The target is the HTH iclR-type domain-containing protein.

Target sequence: MGRKKGFDERKIGKIVSVLAANPDGAWVRQIAKQAGYSPPTITHYVEGILAPLVEDTSLGTGKPLLRVIRLKPFVLEKLQEGKDLRHIMKILRLVGKIQ

Starting antibody Fv, numbered sequentially along each chain: VH: EVQLVQSGAEVKKPGESLRISCKGSGYTFTDYYIEWVRQMPGKGLEWMGDIDPEDSYATYSPSFQGHVTISADKSISTAYLQWSSLKASDTAMYYCARLGSSFPSPFDYWGQGTLVTVSS VL: DIVMTQTPLSLPVTPGEPASISCKSSQSLLQPFYNVDDLTWYLQKPGQSPQLLIYWASNRYSGVPDRFSGSGSGTDFTLKISRVEAEDVGVYYCQNHLFAHATFGQGTKLEIK

Predicted structure:
């Protein structure tokens, strides 16, 4: 059978690296360019497995929206303290935030 | 066994088009990026760009943007590097490599290389 | 793009002696996901394709002899060979792929004098 549904840990890591380098936030297309993935891929991750870790602020109303994505402050703080993403996601999974 | 097998050496003239290939086997092709690396005669390694075979999204080094096209045909587990108009300065060895599964990901498997010679 | 600078560019060695190669990056290579550095070393032996040697700055790839070791963090990295053997000749490259663009160092040619 082909590729499993879900999320690639390599893409998670690279997207998180871009967000950590842009603590004030970045647009989806900016993240796509810096991480090296398509804009639909970035949206898929931000709306899926990364959703508990980010603030997704839509500017304006209706479509298309201008979306600014940034790591939640506590996530950025934990990464700077040396906690890795897996530790943070384990905590979120225990509270039912991540499948 | 993971293998990347590249197409054979090419001898071309300036202005001609060329497409070289990199066929992956021994793994699920669409799960891994394919990287392209140039090595000019007597020179070091230069990253040219890569592609996600799943959605054909390609990324290019600024030095190669607009000069080459990277593509893939996932139905035959093959990635391509192509030029619409070769220059003499394109004379080089070209490698494909697989972006590994561990993160941060090294280039874990490399093709044997394709020598491209462009001469008037 | 992150610039990778290797020194020396040429490294003649006597067999049995140690060798050391430096790689410096223009910005930190720390990957926050695993708190490891995105620094890879490759060896290209004469007439061959490059081969993976060290990843994550200090992890030896499968089959790499333990005389090879990597160290460093942030922006400063070192590859060491405790006792150089004739089969170690070739060009050594450091590389990062922290973001979309991978970049290589210029290469260090190790040769027997």
């Amino acid at each position: 059978m082909g590729r499993k549904k879900g999320f690639d840990e390599r893409k998670i890591g690279k997207i998180v690296s871009v967000l950590a380098a842009n603590p004030d936030g970045a647009w989806v297309r900016q993240i796509a360019k810096q991480a090296g993935y398509s804009p639909p891929t970035i949206t898929h991750y931000v709306e899926g497995i990364l959703a508990p870790l980010v603030e997704d602020t839509s500017l304006g109303t209706g479509k298309p929206l201008l979306r600014v994505i940034r790591l939640k402050p506590f996530v950025l703080e934990k990464l700077q303290e040396g906690k890795d993403l897996r530790h943070i996601m384990k905590i979120l999974r225990l509270v039912g935030k991540i499948q | 066994e993971v293998q990347l097998v590249q197409s054979g050496a090419e001898v071309k003239k300036p202005g001609e088009s060329l497409r070289i290939s990199c066929k992956g086997s021994g793994y699920t092709f669409t799960d891994y990026y394919i990287e392209w690396v140039r090595q000019m005669p007597g020179k070091g390694l230069e990253w040219m760009g890569d592609i996600d075979p799943e959605d054909s999204y390609a990324t290019y080094s600024p030095s190669f943007q607009g000069h080459v096209t990277i593509s893939a045909d996932k139905s035959i587990s093959t990635a391509y590097l192509q030029w619409s108009s070769l220059k003499a300065s394109d004379t080089a060895m070209y490698y494909c490599a697989r972006l590994g599964s561990s993160f941060p990901s090294p280039f874990d498997y490399w093709g044997q290389g394709t020598l491209v010679t462009v001469s008037s | 793009d992150i610039v990778m600078t290797q020194t020396p560019l040429s490294l003649p060695v006597t067999p049995g002696e140690p060798a050391s190669i430096s790689c410096k990056s223009s910005q930190s290579l720390l990957q926050p996901f695993y708190n490891v550095d995105d620094l890879t070393w490759y060896l290209q032996k004469p007439g061959q394709s490059p081969q993976l040697l060290i990843y994550w700055a200090s992890n030896r790839y499968s089959g790499v002899p333990d005389r090879f070791s990597g160290s460093g963090s942030g922006t400063d990295f070192t590859l060491k060979i405790s006792r150089v053997e004739a089969e170690d000749v070739g060009v050594y490259y450091c590389q990062n792929h922290l973001f979309a663009h991978a970049t290589f160092g210029q290469g260090t040619k190790l040769e027997i004098k």

All structures and binding outcomes described here were computed predictions, not measurements.

## Heavy F103H with light Q31Y, P32V and Y34Q

Heavy F103 lay against target R10, G13 and K14. In light CDR-L1, Q31 hydrogen-bonded to target G13 and S17, P32 touched S17 and L79, and Y34 hydrogen-bonded to E9 and R86.

The variant's complex was predicted to be far weaker than that of the reference, initially the starting design. It could not be placed reliably, perhaps because so many contacts along one target helix were disturbed together.

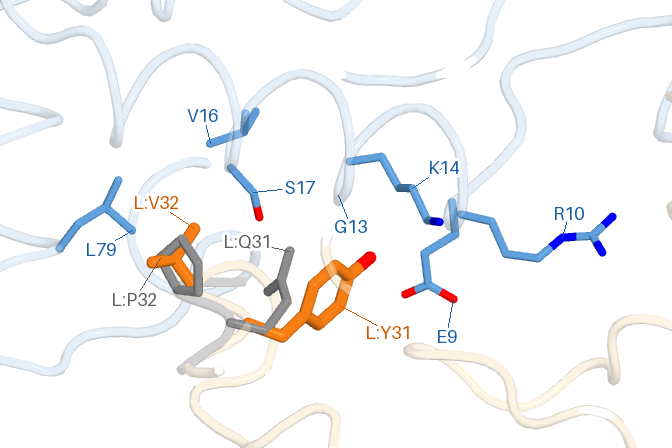
Light P32V and Q31Y near target G13, S17 and L79, with old side chains gray, new ones orange and target residues blue. Throughout, dashed lines are the polar contacts of just the one model drawn; the text goes by what most predictions agree on, which may be fewer bonds.

## Heavy S102H with light N35D

Heavy S102, in CDR-H3, had no consistent target contact, and light N35 only grazed target G82.

With these substitutions, the binder was expected to hold the target much less firmly. No dependable binding arrangement emerged, and the sparse original contacts do not explain why.

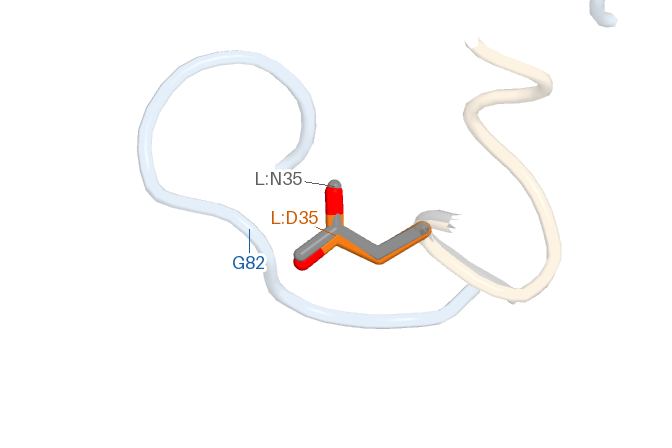
Light N35D beside target G82.

## Heavy D55N with light F99H

Heavy D55, in CDR-H2, hydrogen-bonded to target S38. Light F99, in CDR-L3, rested on target S17, V18 and A21.

The predicted outcome was a steep decline in binding, with the binder's position left uncertain. Histidine is more polar than phenylalanine and may have suited that largely nonpolar patch poorly, though this variant could not separate the two substitutions.

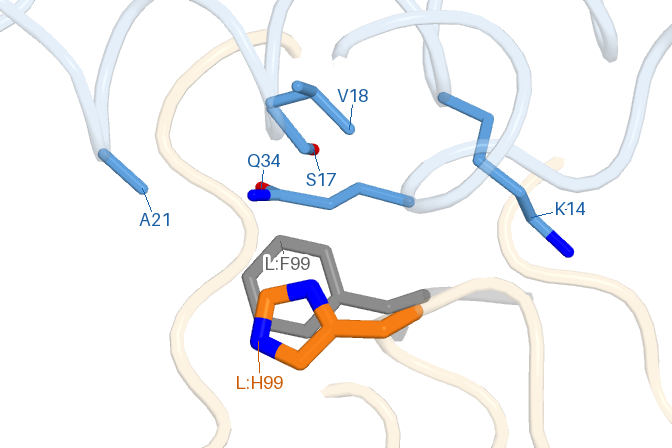
Light F99H, laid onto the earlier design's pose, with target S17, V18 and A21.

## Heavy L99A with light H97S

Heavy L99 brushed target R10, while light H97 made a backbone hydrogen bond with target K14.

Relative to the reference, the pair seemed to favor complex formation in the prediction, and this variant became the reference. Both smaller residues made only faint contact. Heavy Y33, however, gained hydrogen bonds to target D8 and K11 and contact with R10, while heavy D31 lost its bond to R10. Trimming bulk may have let the loops settle differently around the target's long, basic side chains.

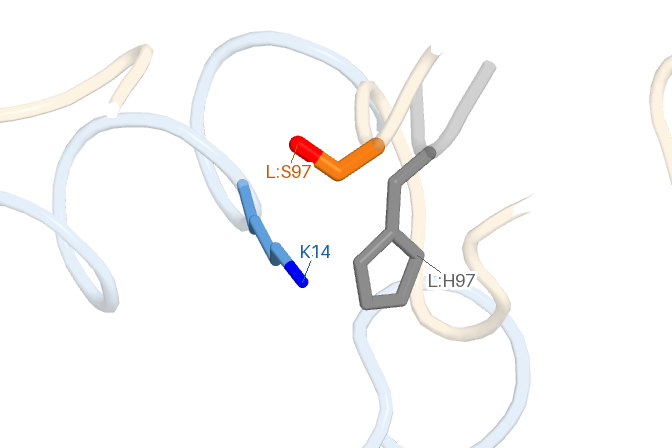
Light H97S beside target K14.

## Heavy S102Y with light F33L

Heavy S102 now touched target M1 and hydrogen-bonded to E9. Light F33 sat against target I12 and R86, sharing a backbone hydrogen bond with the latter.

After these substitutions, the modelled binder held on about as tightly as the reference, which was kept. Heavy Y102 retained M1 but lost the E9 bond, and light L33 lay against I12 and G13. Leucine apparently supplied enough hydrophobic surface here.

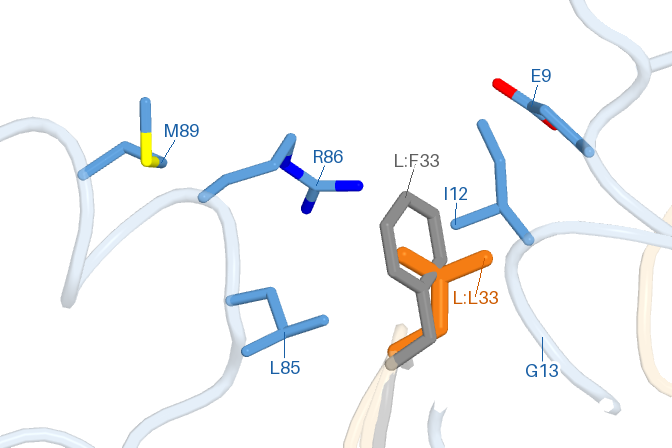
Light F33L with target I12, G13 and R86.

## Heavy F103W with light Q31L

Heavy F103 covered target R10, G13 and K14, and light Q31 hydrogen-bonded to S17 and the backbone of G13.

This variant's predicted binding was sharply diminished. Heavy W103 reached the same residues as phenylalanine, but light L31 merely skimmed S17. A leucine side chain cannot make glutamine's hydrogen bonds, which offers one explanation. The larger tryptophan may also have crowded the helix.

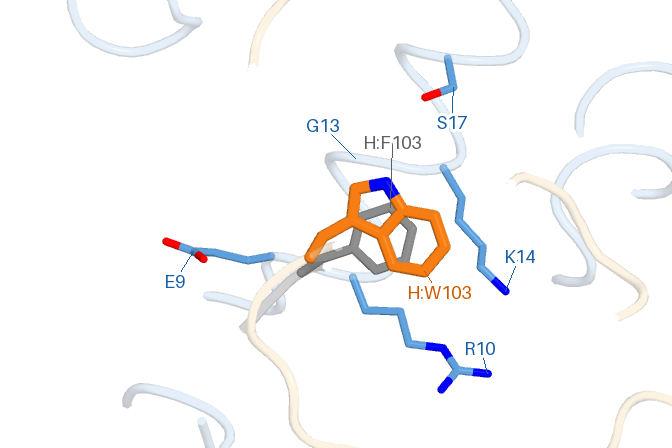
Heavy F103W against target R10, G13 and K14.

## Heavy D50G and Y57R

In CDR-H2, heavy D50 formed a salt bridge with target R10, and heavy Y57 leaned on target Y37 and S38.

The complex was computed to be about as tight as the reference's, so neither substitution was kept. Heavy G50 made no lasting contact, while R57 hydrogen-bonded to target T41 and light F33 picked up L85. These gains may have offset the lost salt bridge and aromatic contact.

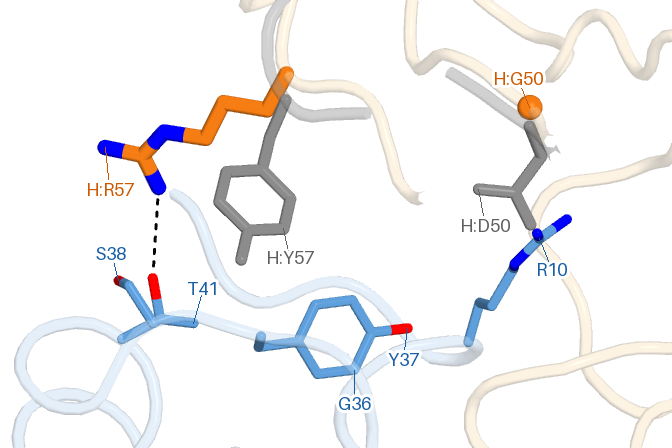
Heavy Y57R and D50G with target R10, Y37, S38 and T41.

## Heavy Y33E with light P32L

Heavy Y33, in CDR-H1, hydrogen-bonded to target D8 and K11 and lay along R10. Light P32 touched target V16, S17 and L79 and shared a backbone hydrogen bond with L85.

With this pair, the binder was predicted to hold the target more firmly, making it the new reference. Heavy E33 formed a salt bridge with R10 and a hydrogen bond with Y37, as heavy E35 and D50 lost their bridges to R10. Light L32 reached L79 and Q80. A well-placed carboxylate suits arginine, and leucine suits a hydrophobic neighbor, so either could have helped.

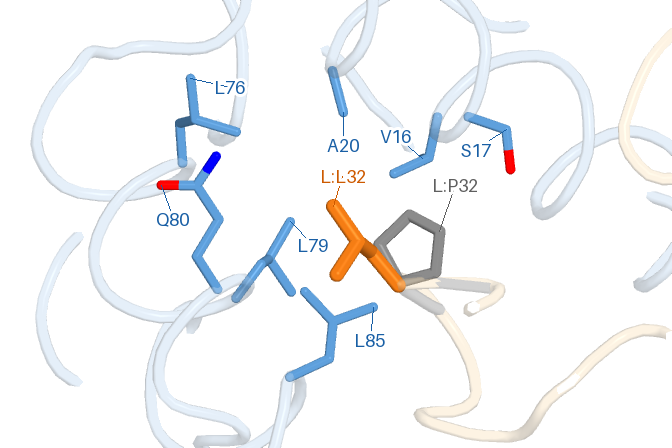
Light P32L with target V16, S17, L79 and Q80.

## Heavy P53L, A58T, S105P and P106A

Heavy P53 and A58 in CDR-H2, and P106 in CDR-H3, made no steady contact with the target. Heavy S105 rested against target R10.

The modelled outcome was an improvement in binding, and all four substitutions entered the reference. Heavy L53 and T58 still made no steady contact, and P105 and A106 only grazed R10. Nearby, heavy E54 gained a salt bridge with target K11 and heavy D55 a hydrogen bond to T41. Moving and removing prolines may have reshaped the loops, helping indirectly.

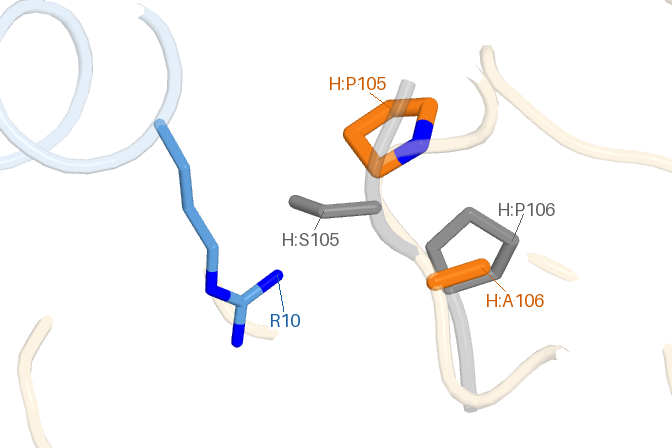
Heavy S105P and P106A near target R10.

## Heavy G100A and F103E

By this stage, heavy G100 only brushed target D8 and R10, and heavy F103 had just faint contact with M1 and E9.

Relative to the reference, these substitutions seemed to leave predicted complex formation unaffected, and they were dropped. Both new residues stayed at the margin, while heavy S101 gained backbone hydrogen bonds with E9 and R10. The phenylalanine probably contributed little in this reference.

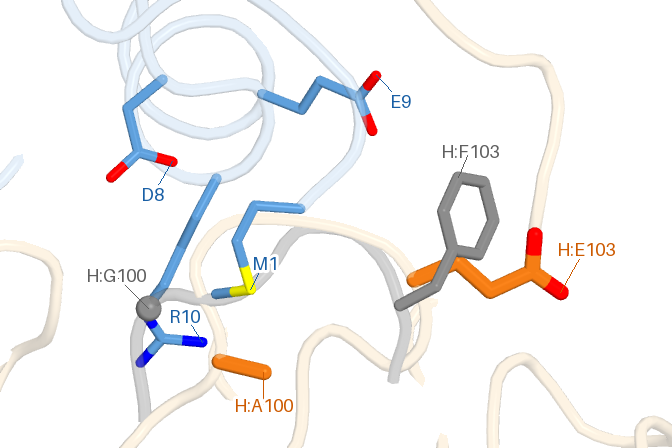
Heavy F103E and G100A near target M1, D8, E9 and R10.

## Heavy S101L with light Q31Y, Y34L and F99S

Heavy S101 grazed target M1. Light Q31 touched target G13, light Y34 touched E9, and light F99 covered S17, V18 and A21 while its backbone hydrogen-bonded to K14.

After these substitutions, the binder was expected to hold on far more loosely than the reference. Its placement was unreliable. Serine would leave much of the V18 and A21 patch uncovered, but the other substitutions could share the blame.

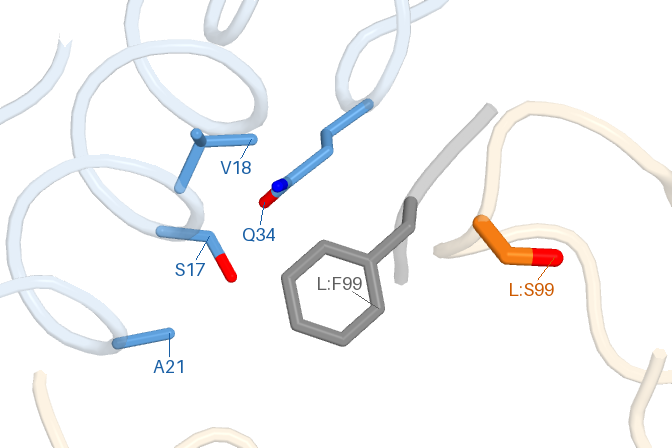
Light F99S with target S17, V18 and A21.

## Heavy E33D and D55N

Heavy E33 formed a salt bridge with target R10 and both touched and hydrogen-bonded to Y37. Heavy D55 hydrogen-bonded to target S38 and T41.

Predicted binding was preserved, and the reference stood. The shorter heavy D33 kept the R10 bridge but lost Y37, while N55 kept the bonds to S38 and T41. Position 55 thus appeared to need hydrogen bonding more than charge, which also pointed to light F99H as the likelier problem in the earlier D55N variant.

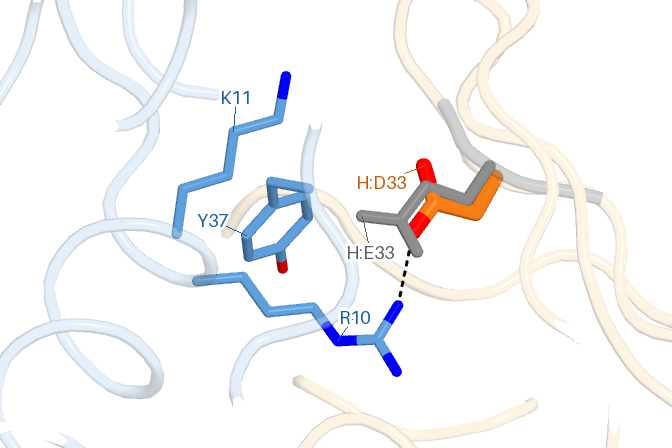
Heavy E33D with target R10, K11 and Y37.

## Light L32W and F99E

Light L32 sat against target L79 and Q80, and light F99 against S17, V18 and A21.

The variant's complex was predicted to be much less tight than the reference's. Light W32 kept its neighbors and added A20. Light E99 retained the backbone bond to K14 but otherwise touched only V18. Putting a charge on a nonpolar patch was a plausible cost, although tryptophan's bulk could not be excluded.

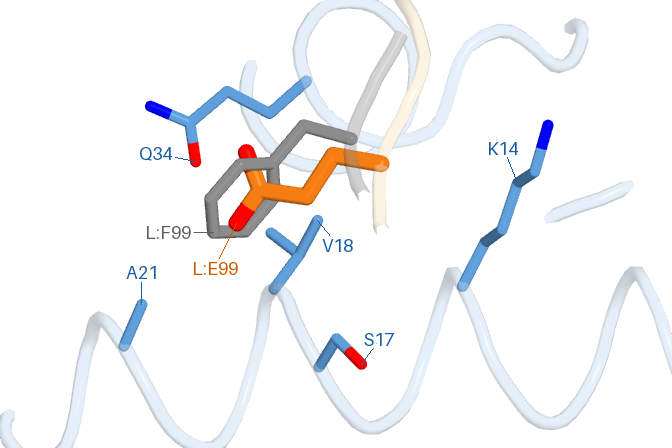
Light F99E with target K14, S17, V18 and A21.

## Heavy E33Y and A99L with light L32P and S97H

These substitutions restored four starting residues. Heavy E33 engaged target R10 and Y37, and light L32 met L79 and Q80. Heavy A99 skimmed R10, and light S97 skimmed R10 and K14.

With the reversions, the modelled binder held the target far less firmly. Heavy Y33 touched Y37 but could not form the salt bridge, and light P32 returned to V16, S17 and L79. Heavy L99 pressed against R10, light H97 hydrogen-bonded to K14, and light F99 lost A21. The larger side chains' added contacts apparently did not make up for the losses.

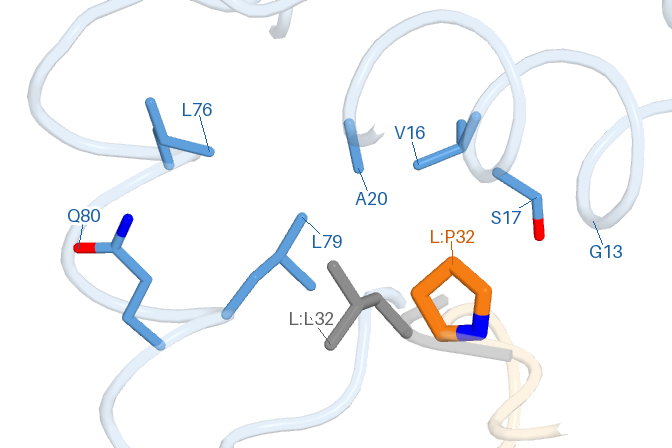
Light L32P with target V16, S17, L79 and Q80.

## Heavy E33Y with light F99L

Heavy E33 paired with target R10 and Y37, while light F99 spanned S17, V18 and A21.

The computed outcome was a large decline in binding. Heavy Y33 touched R10 and Y37 and hydrogen-bonded to D8, but the salt bridge was gone. Light L99 kept only the backbone bond to K14, suggesting that hydrophobicity without the ring's reach was insufficient. Either loss could have mattered.

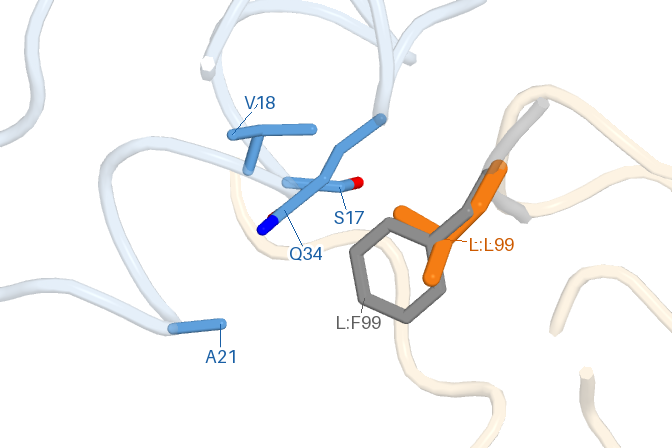
Light F99L with target S17, V18 and A21.

## Heavy D55E and Y57N with light L32S and Y34V

Heavy D55 hydrogen-bonded to target S38 and T41, and heavy Y57 lay across G36, Y37 and S38. Light L32 touched target L79 and Q80, and light Y34 touched E9.

Relative to the reference, this set seemed to strongly disfavor the predicted complex, and no trustworthy arrangement emerged. Shrinking three contacting side chains and lengthening a hydrogen-bonding one probably unsettled both chains' hold.

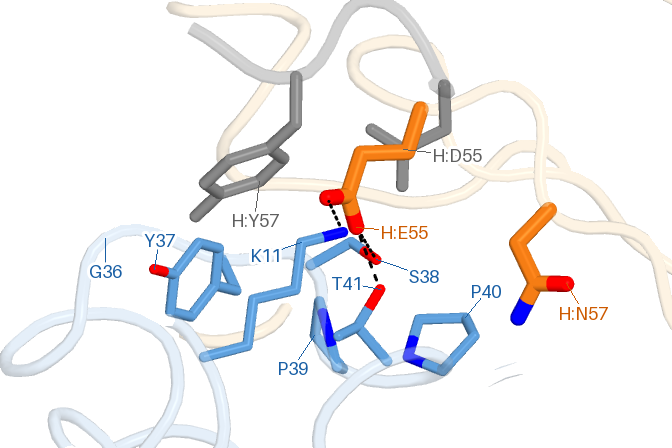
Heavy D55E and Y57N with target G36, Y37, S38 and T41.

## What the target wants

The best design carried heavy Y33E, P53L, A58T, L99A, S105P and P106A, with light P32L and H97S. It was predicted to bind far better than the start, through a confidently modelled interface.

Final sequence: VH: EVQLVQSGAEVKKPGESLRISCKGSGYTFTDYEIEWVRQMPGKGLEWMGDIDLEDSYTTYSPSFQGHVTISADKSISTAYLQWSSLKASDTAMYYCARAGSSFPPAFDYWGQGTLVTVSS VL: DIVMTQTPLSLPVTPGEPASISCKSSQSLLQLFYNVDDLTWYLQKPGQSPQLLIYWASNRYSGVPDRFSGSGSGTDFTLKISRVEAEDVGVYYCQNSLFAHATFGQGTKLEIK

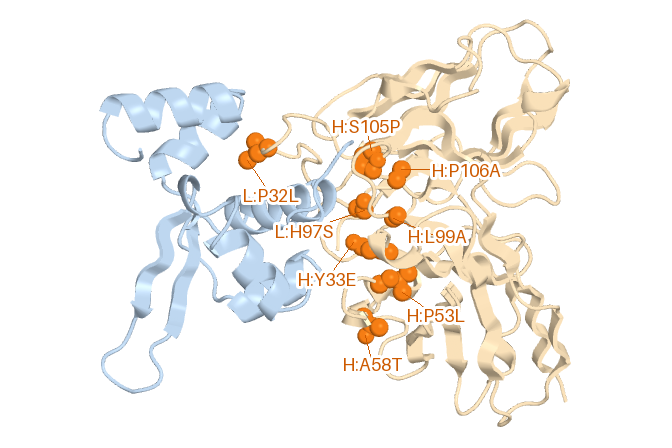
The final complex, with the target pale blue, the binder pale orange and side chains that differ from the start as orange spheres.

The predictions favored acidic heavy-chain residues facing the target's basic pair: E33 and E35 at R10, and D52 and E54 at K11. Aspartate also served at heavy 33. Heavy 55 suited a short hydrogen-bonding side chain, aspartate or asparagine, for target S38 and T41. Heavy Y57 covered target G36 to S38, though arginine was tolerated alongside D50G.

On the light chain, they favored hydrophobic cover: L32 at target L79, phenylalanine or leucine at 33 near I12, and F99 over S17, V18 and A21. Small residues at heavy 99 and light 97 were favored as a pair.

The predictions argued against replacing light F99 or Q31, or returning heavy E33 to tyrosine. Every such variant fared far worse, although each also carried other substitutions.